User: The target is an HPr family phosphocarrier protein from Bacillaceae.

Target sequence: MLISRVIVSLPRGLQSAKNTVDFVTIASSFASEITITYKDVTSRMEIMEIMDLNVKKGQEITIIANGTDEQKALYFLKGFLLGDKGLGDNYKKFNAC

Starting antibody Fv: VH: QVQLVQSGAEVKKPGSSVKVSCKASGGSLGFYFMSWVRQAPGQGLEWMGWIIPRDGETNYAQKFQGRVIITADESSNTAYMELNSLKSEDTAVYYCAKFSLSVSSSGGTSTLPPDVIWGQGTMVTVSS VL: DIVLTQTPLSLPVSLGDQASISCRSSQSLEDFFPPPFLHWYLQKPGQSPKLLIYKVSRRASGVPDRFSGSGSGTDFTLKISRVEAEDLGVYFCSQDRLTESITFGAGTKLELK

Co-folded model of the target and the binder:
């Protein structure tokens, strides 16, 4: 189990339906069980549940990943929240020989 | 269980506008985005854009940017597509389609089928 | 944007034939994470498209096992082991990537000789 904190740098943070859908969709690509914590509220990777947290740009969340690919999951989820527009580039970097 | 019912066929003059409605009925919609896709007679499918009704966020195909306006009224479960400055080339069947992500966040990659529902289509004819 | 190129555009068959339809993407779908979802639809005359195969190889509910999908990277294939009359129509491949744009192939018309 890995725990990591990240500043949400996306425009409109996780108040945006688009950003939240993309975040949950990326998370669903991993075998690890993933939850987030914001101001002591823990949320599952459920679109409506995360939007209700009302996480704004510049606010910090904690990501908890538990599973066989937990390091890879945190790498991509943190990159997404930091506004890494080149998700394909991140994929190449992480999977490069 | 969920059905998308579109407004009826329309005949329009060049330079005018059309607004097609798409009402969802027959169950809970869940979280989704509503796409508009058109098909000219004898041609393929062309994606125009989508809306996320929860917050009104839209994304338009570049070809239609500036001419298309997609809106939604969550209280009535209805989405709308308005196409302006109509030309004869805009003659087509216009479909709304619900493209929801069936994702599981409970410890794994989603294996659920996508929830894809198409409306019946609305024929829009643009002629002088 | 990802461009999907289908071949052939017209596929004449006799009932009972095997059929194979190709979809090629302009970029490897493995260059994205998560990779775009690649789907196949069947549109019968006068009807809306219906989902046939999703995520490359998975059959939608009610789709017979004579339909199979395969492929990776840039090359994807839909196969029908024995064509039946109900299989006639236009087949489209489609991709979607997160909440980005959606694209379709131009279609392949499966028709009787």
């Amino acid at each position: 189990m890995l725990i990591s904190r990240v500043i949400v740098s996306l425009p409109r943070g996780l108040q945006s339906a688009k950003n939240t859908v993309d975040f949950v969709t990326i998370a669903s690509s991993f075998a690890s069980e993933i939850t987030i914590t914001y101001k002591d509220v823990t949320s599952r990777m459920e679109i409506m549940e995360i939007m209700d947290l009302n996480v704004k740009k510049g606010q910090e969340i904690t990501i908890i990943a538990n599973g066989t690919d937990e390091q890879k999951a945190l790498y991509f989820l943190k990159g997404f929240l930091l506004g890494d527009k080149g998700l394909g580039d991140n994929y190449k970097k992480f999977n490069a020989c | 269980q969920v059905q998308l019912v579109q407004s009826g066929a329309e005949v329009k003059k060049p330079g005018s506008s059309v607004k097609v409605s798409c009402k969802a009925s027959g169950g809970s919609l869940g979280f989704y985005f509503m796409s508009w896709v058109r098909q000219a007679p004898g041609q393929g499918l062309e994606w125009m854009g989508w809306i996320i009704p929860r917050d009104g966020e839209t994304n338009y195909a570049q070809k239609f940017q500036g001419r298309v306006i997609i809106t939604a009224d969550e209280s009535s479960n209805t989405a709308y597509m308005e196409l302006n400055s109509l030309k004869s080339e805009d003659t087509a069947v216009y479909y709304c389609a619900k493209f929801s992500l069936s994702v599981s966040s409970s410890g794994g990659t989603s294996t659920l089928p996508p929830d894809v529902i198409w409306g019946q289509g609305t024929m829009v004819t643009v002629s002088s | 944007d990802i461009v999907l190129t289908q071949t052939p555009l017209s596929l004449p068959v006799s009932l009972g034939d095997q059929a194979s339809i190709s979809c090629r993407s302009s970029q490897s779908l493995e260059d994205f994470f998560p990779p775009p979802f690649l789907h196949w639809y069947l549109q019968k005359p006068g009807q809306s498209p219906k989902l046939l195969i999703y995520k490359v190889s998975r059959r939608a509910s009610g789709v017979p096992d004579r339909f199979s999908g395969s492929g990776s990277g840039t090359d994807f294939t839909l196969k029908i082991s024995r064509v039946e009359a109900e299989d006639l129509g236009v087949y489209f491949c489609s991709q979607d990537r997160l909440t980005e744009s959606i694209t379709f192939g131009a279609g392949t018309k499966l028709e009787l000789k």

Model: Every structure and binding effect here is a computer prediction, not a measurement.

User: Numbering is sequential along each chain, with H: for heavy, L: for light and no prefix for target residues. Tell me plainly whether H:F31V + H:W50G + L:T99R helps or harms binding.

Model: It harms predicted binding. In CDR-H1, H:F31 covers A17, V21, I47 and M48, while valine reaches only A17 and I47. In CDR-L3, L:R99 forms a salt bridge with D22 but gives up threonine's packing on K18 and V21. H:G50 loses a faint touch on K18, and the pose shifts. Lost hydrophobic packing is a plausible cause, though no mutation is isolated.

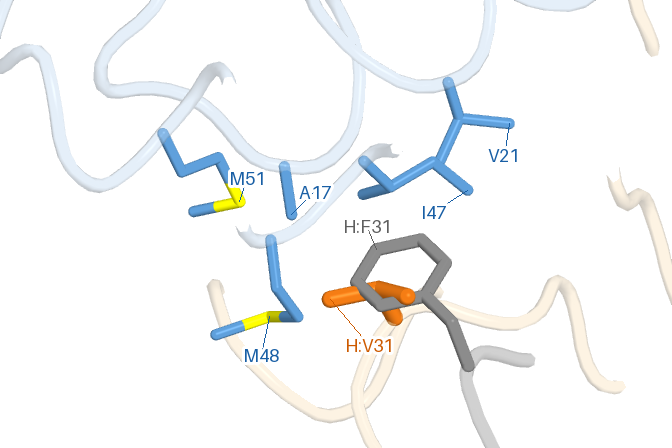
H:F31V beside A17, V21, I47, M48 and M51, with the old side chain gray, the new one orange and target residues blue. Here and below, any dashes link polar atoms that lie close in one sampled model; only those that persist from model to model count as bonds in the text.

User: Say whether L:T99Y hurts or helps binding to the target.

Model: It hurts, in the model. Threonine nestles against the helix residues K18, V21 and D22 and hydrogen-bonds to D22, whereas tyrosine keeps only V21. H:E57 also loses its bonds to R12 and S16. The ring is probably too bulky for this spot.

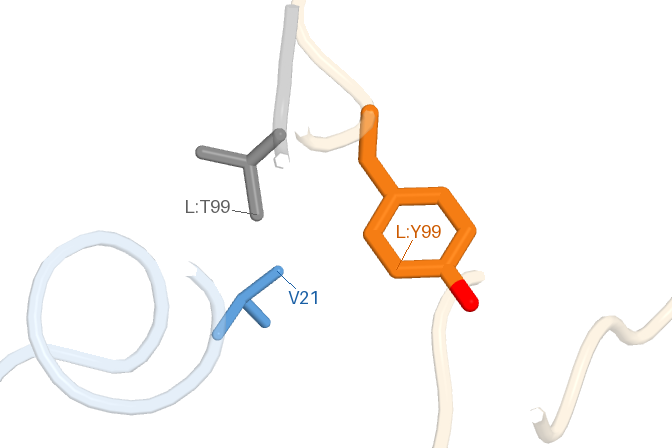
L:T99Y near V21, with the old binder laid onto the new pose.

User: Does L:D31S do anything to binding at all?

Model: Not really, it is predicted to be neutral. This CDR-L1 residue leaves K92 and only grazes F76 and K85 to L87. The pose shifts, adding contacts such as a backbone hydrogen bond from H:G107 to I47, while L:F33 comes off F76 and Y91. These may cancel out. The starting design stays.

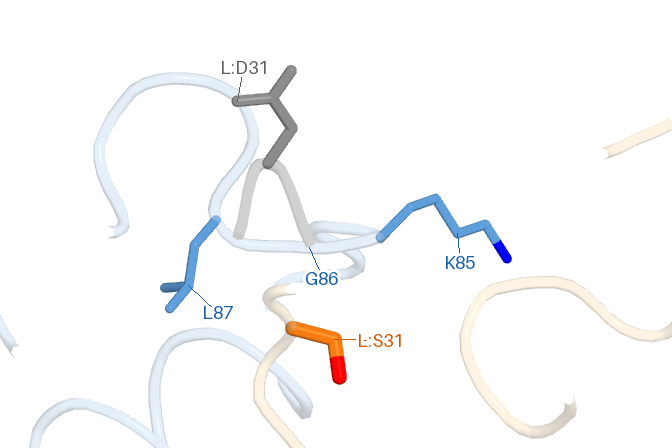
L:D31S near K85, G86 and L87, with the old binder laid onto the new pose.

User: Would H:L101D + H:G107N + L:T99P be a gain or a loss?

Model: A large predicted loss. Beforehand, H:L101 in CDR-H3 rests on V21 and T25, H:G107 skims A31 to E33, and L:T99 bonds to D22. The variant cannot be placed reliably, so its contacts are unknown. Putting a charge beside V21 or losing threonine's hydroxyl could each be costly.

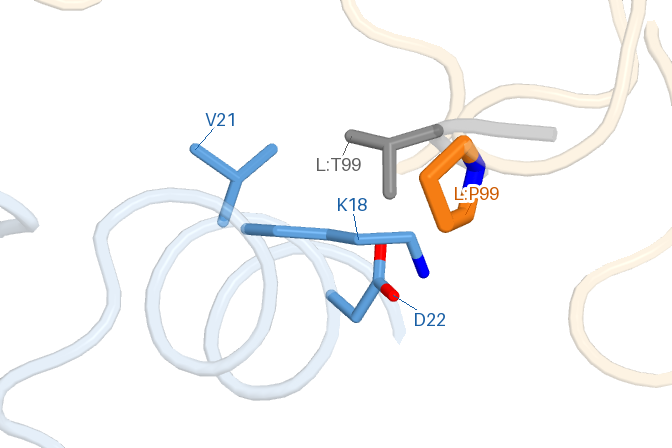
L:T99P near K18, V21 and D22, with the variant laid onto the earlier pose.

User: Is the H:F33I variant a stronger binder than the best design so far?

Model: Yes, it is predicted to be stronger, and the mutation is carried forward. Neither side chain at this CDR-H1 position makes lasting contact with the target, so the contacts do not explain the gain.

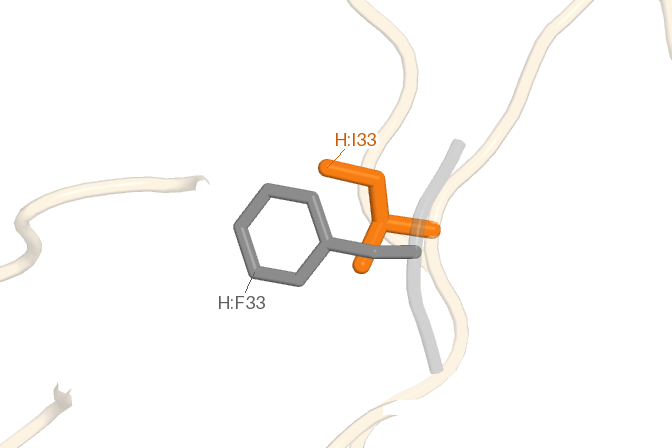
H:F33I, with no target residue close enough to draw.

User: Tell me plainly whether adding L:P35L helps or harms.

Model: It harms predicted binding greatly. This CDR-L1 proline lies against Y91, which leucine hardly reaches. L:P34 picks up Y91, but L:F33 loses F76 and H:L101 loses I47. Proline's rigid backbone may hold the loop in a shape that suits this surface.

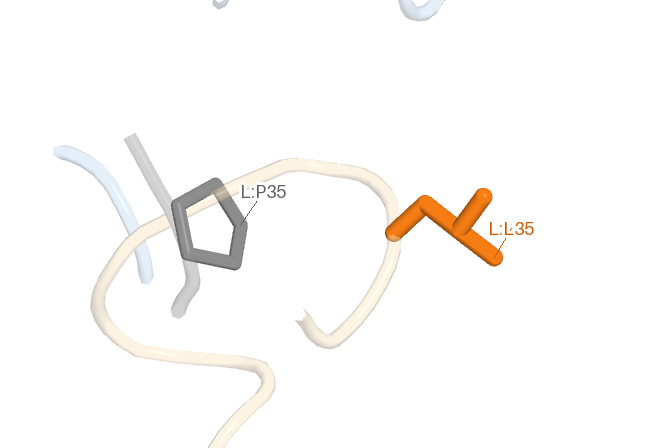
L:P35L, with the old binder laid onto the new pose and no target residue close enough to draw.

User: Does H:L101F + L:E30V + L:P35K hurt or help?

Model: It is expected to hurt badly. H:F101 adds V21 to leucine's I47 contact and L:V30 brushes Y91, but L:K35 abandons Y91. The salt bridge from H:D55 to R12 also goes. Losing the proline again is a likely cause, although this step cannot separate the mutations.

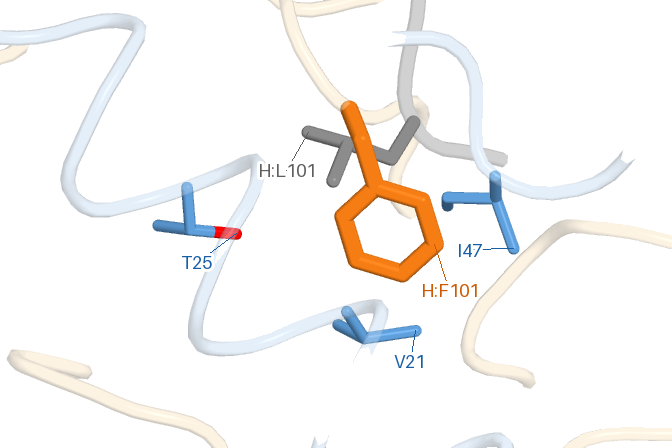
H:L101F beside V21, T25 and I47.

User: Does H:W50F + L:F33Y + L:E100L do anything to binding?

Model: Yes, it weakens it in the prediction. L:F33 in CDR-L1 sits among I26, F76, L87 and Y91, while tyrosine meets F30, K72 and F76, perhaps because its hydroxyl suits the hydrophobic patch poorly. L:L100 in CDR-L3 gives up a salt bridge with K18, and H:F50 grazes K18 as tryptophan does. The blame may be shared.

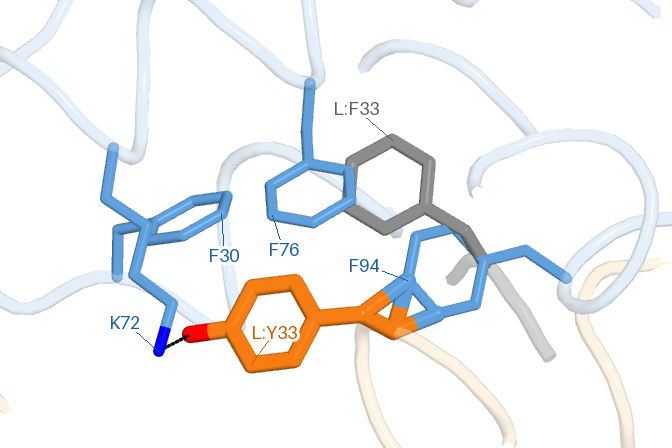
L:F33Y near F30, K72, F76 and F94, with the old binder laid onto the new pose.

User: Would L:F33D alone be a gain or a loss?

Model: A computed loss. Aspartate leaves the hydrophobic patch for S29, and L:P34 loses T25. The neighbouring L:F32 moves onto I26 and F76 without making up the difference, which suggests that a nonpolar ring serves best at L:33 itself.

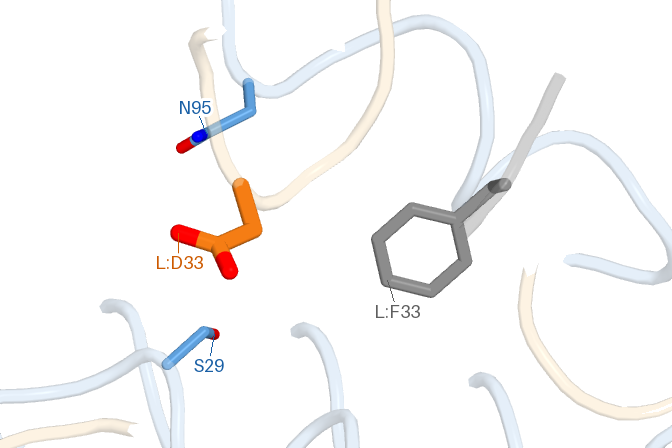
L:F33D near S29 and N95, with the old binder laid onto the new pose.

User: Is H:F31W + H:I52F + L:T99S stronger than the best design so far?

Model: No, it is modelled as weaker. H:W31 keeps only M48 from phenylalanine's patch. L:S99 retains the D22 hydrogen bond but, lacking threonine's methyl group, no longer touches V21. H:F52 in CDR-H2 adds V21 to A17 and K18. The lost packing may outweigh that addition.

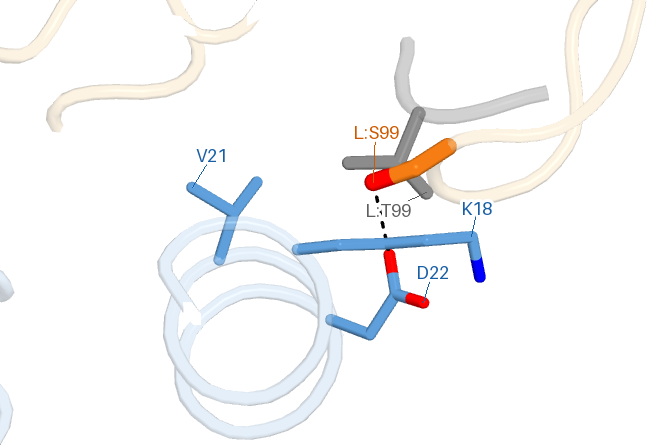
L:T99S beside K18, V21 and D22.

User: Plainly, does H:I52D + H:D55W + H:E57W help or harm?

Model: It harms predicted binding severely. Before the change, H:I52 rests on A17 and K18, while H:D55 and H:E57 both pair with R12 and hydrogen-bond to the backbone at A17, where a helix begins. No dependable pose emerges for the variant. Tryptophan presumably cannot replace carboxylates, which suit both arginine and exposed backbone amides.

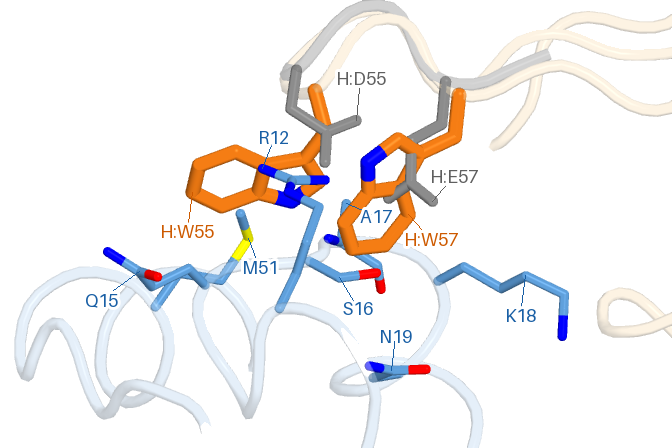
H:D55W + H:E57W near R12, S16, A17 and K18, with the variant laid onto the earlier pose.

User: Say whether H:E57S + H:L101Y + H:S105A hurts or helps.

Model: It hurts, by prediction. H:S57 loses glutamate's salt bridge with R12 and its hydrogen bonds to S16, A17 and K18. In CDR-H3, H:Y101 leaves I47 and H:A105 leaves M45, while H:F31 in CDR-H1 slides from A17 and V21 toward M51. Any of these losses could contribute.

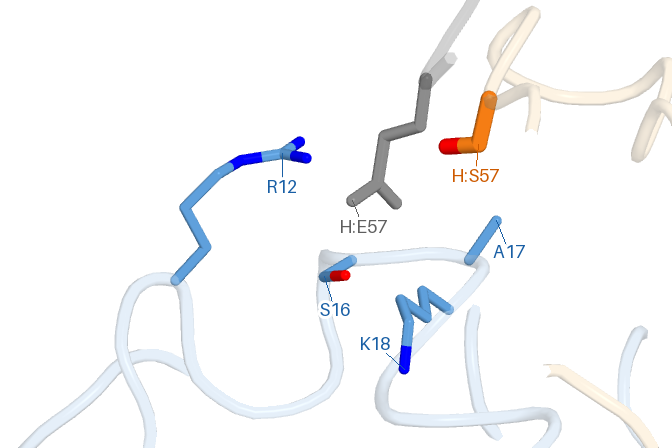
H:E57S beside R12, S16, A17 and K18.

User: Does H:S110V + L:E30L + L:E100Y do anything at all?

Model: Yes, it strengthens predicted binding, and all three mutations join the best design so far. In CDR-H3, serine only skims S28, whereas H:V110 presses against S28 and M45. L:L30 comes just within reach of Y91. L:Y100 gives up the K18 salt bridge but also removes a negative charge near D22. Added packing and reduced repulsion may both help, though neither is isolated.

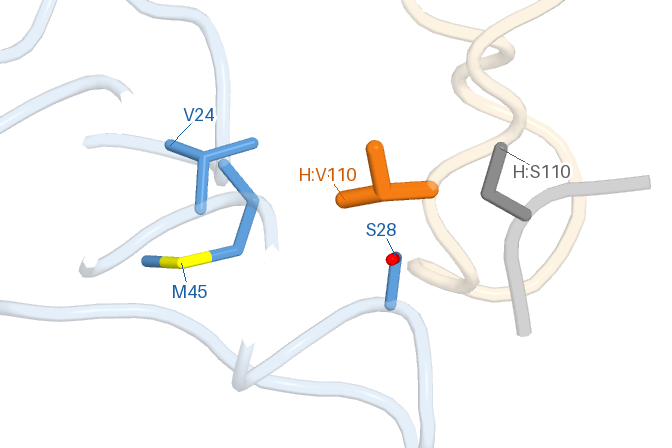
H:S110V beside V24, S28 and M45.

User: Would H:F31Y + H:R54V + L:D31Q be a gain or a loss?

Model: A large loss, as computed. H:Y31 trades A17 for M51. H:V54 in CDR-H2 still touches M48 and M51 but lacks arginine's salt bridge with the target's D52, and L:Q31 loses the bridge to K92. The missing charge pairs or the new hydroxyl could be responsible.

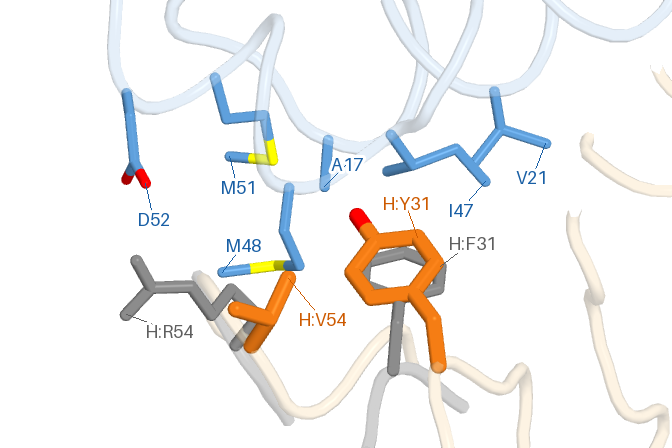
H:F31Y + H:R54V beside the target's A17, V21, I47, M48, M51 and D52.

User: Is H:F31Y alone stronger than the best design so far?

Model: No, it is predicted to be far weaker. Tyrosine keeps A17, I47 and M48 but loses V21, and H:R54 parts from M51 and D52. One added hydroxyl is enough for a large drop, probably because this nonpolar patch accommodates it poorly.

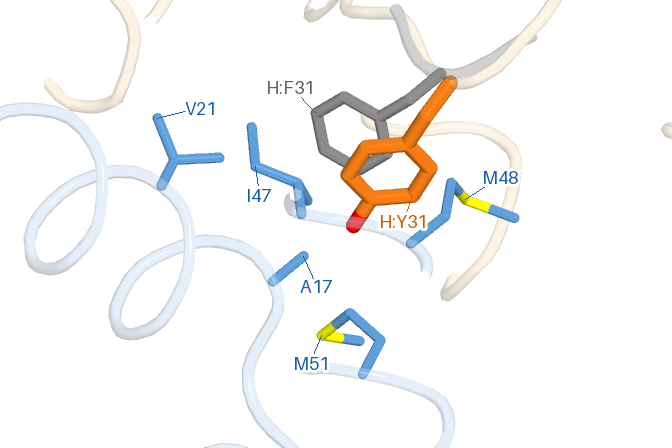
H:F31Y beside A17, V21, I47, M48 and M51.

User: Tell me plainly whether L:F32I + L:F37Q + L:Y100G helps or harms.

Model: Neither, really, in the model, so these mutations are not kept. L:I32 grazes Y91 as phenylalanine does, L:Q37 loses a faint contact with T25, and L:G100 loses those with K18 and D22. These rings appear to contribute little at the interface.

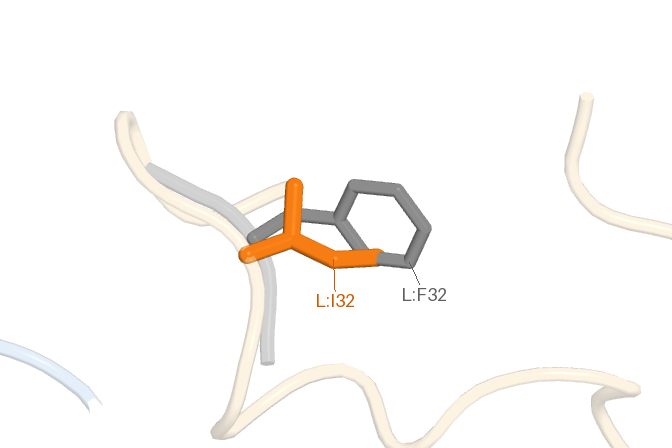
L:F32I, with no target residue close enough to draw.

User: Which design is best overall?

Model: The one carrying H:F33I + H:S110V + L:E30L + L:E100Y. It is predicted to bind far better than the start, with a confidently modelled interface.

Final sequence: VH: QVQLVQSGAEVKKPGSSVKVSCKASGGSLGFYIMSWVRQAPGQGLEWMGWIIPRDGETNYAQKFQGRVIITADESSNTAYMELNSLKSEDTAVYYCAKFSLSVSSSGGTVTLPPDVIWGQGTMVTVSS VL: DIVLTQTPLSLPVSLGDQASISCRSSQSLLDFFPPPFLHWYLQKPGQSPKLLIYKVSRRASGVPDRFSGSGSGTDFTLKISRVEAEDLGVYFCSQDRLTYSITFGAGTKLELK

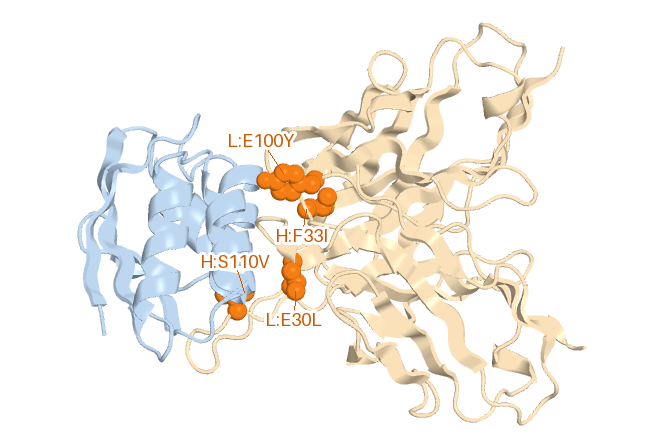
The final complex, with the target pale blue, the binder pale orange and side chains that differ from the start as orange spheres.

User: What does this target want from a binder?

Model: The predictions favor phenylalanine on two hydrophobic patches: H:F31 on A17, V21, I47 and M48, and L:F33 on I26, F76, L87 and Y91. They also favor proline at L:35 against Y91, and threonine at L:99, which both packs against the helix and bonds to D22.

With less certainty, since the evidence comes from combined mutations, they favor acidic H:D55 and H:E57 facing R12 and the start of the helix, H:R54 paired with D52, and aliphatic side chains at H:52, H:101 and H:110. Uncharged residues at L:30 and L:100 belong to the favored combination, and isoleucine is preferred to phenylalanine at H:33 without touching the target.

They argue against tyrosine at H:31, a negative charge at L:33, a bulky ring at L:99, replacing L:P35, and stripping the acids from CDR-H2.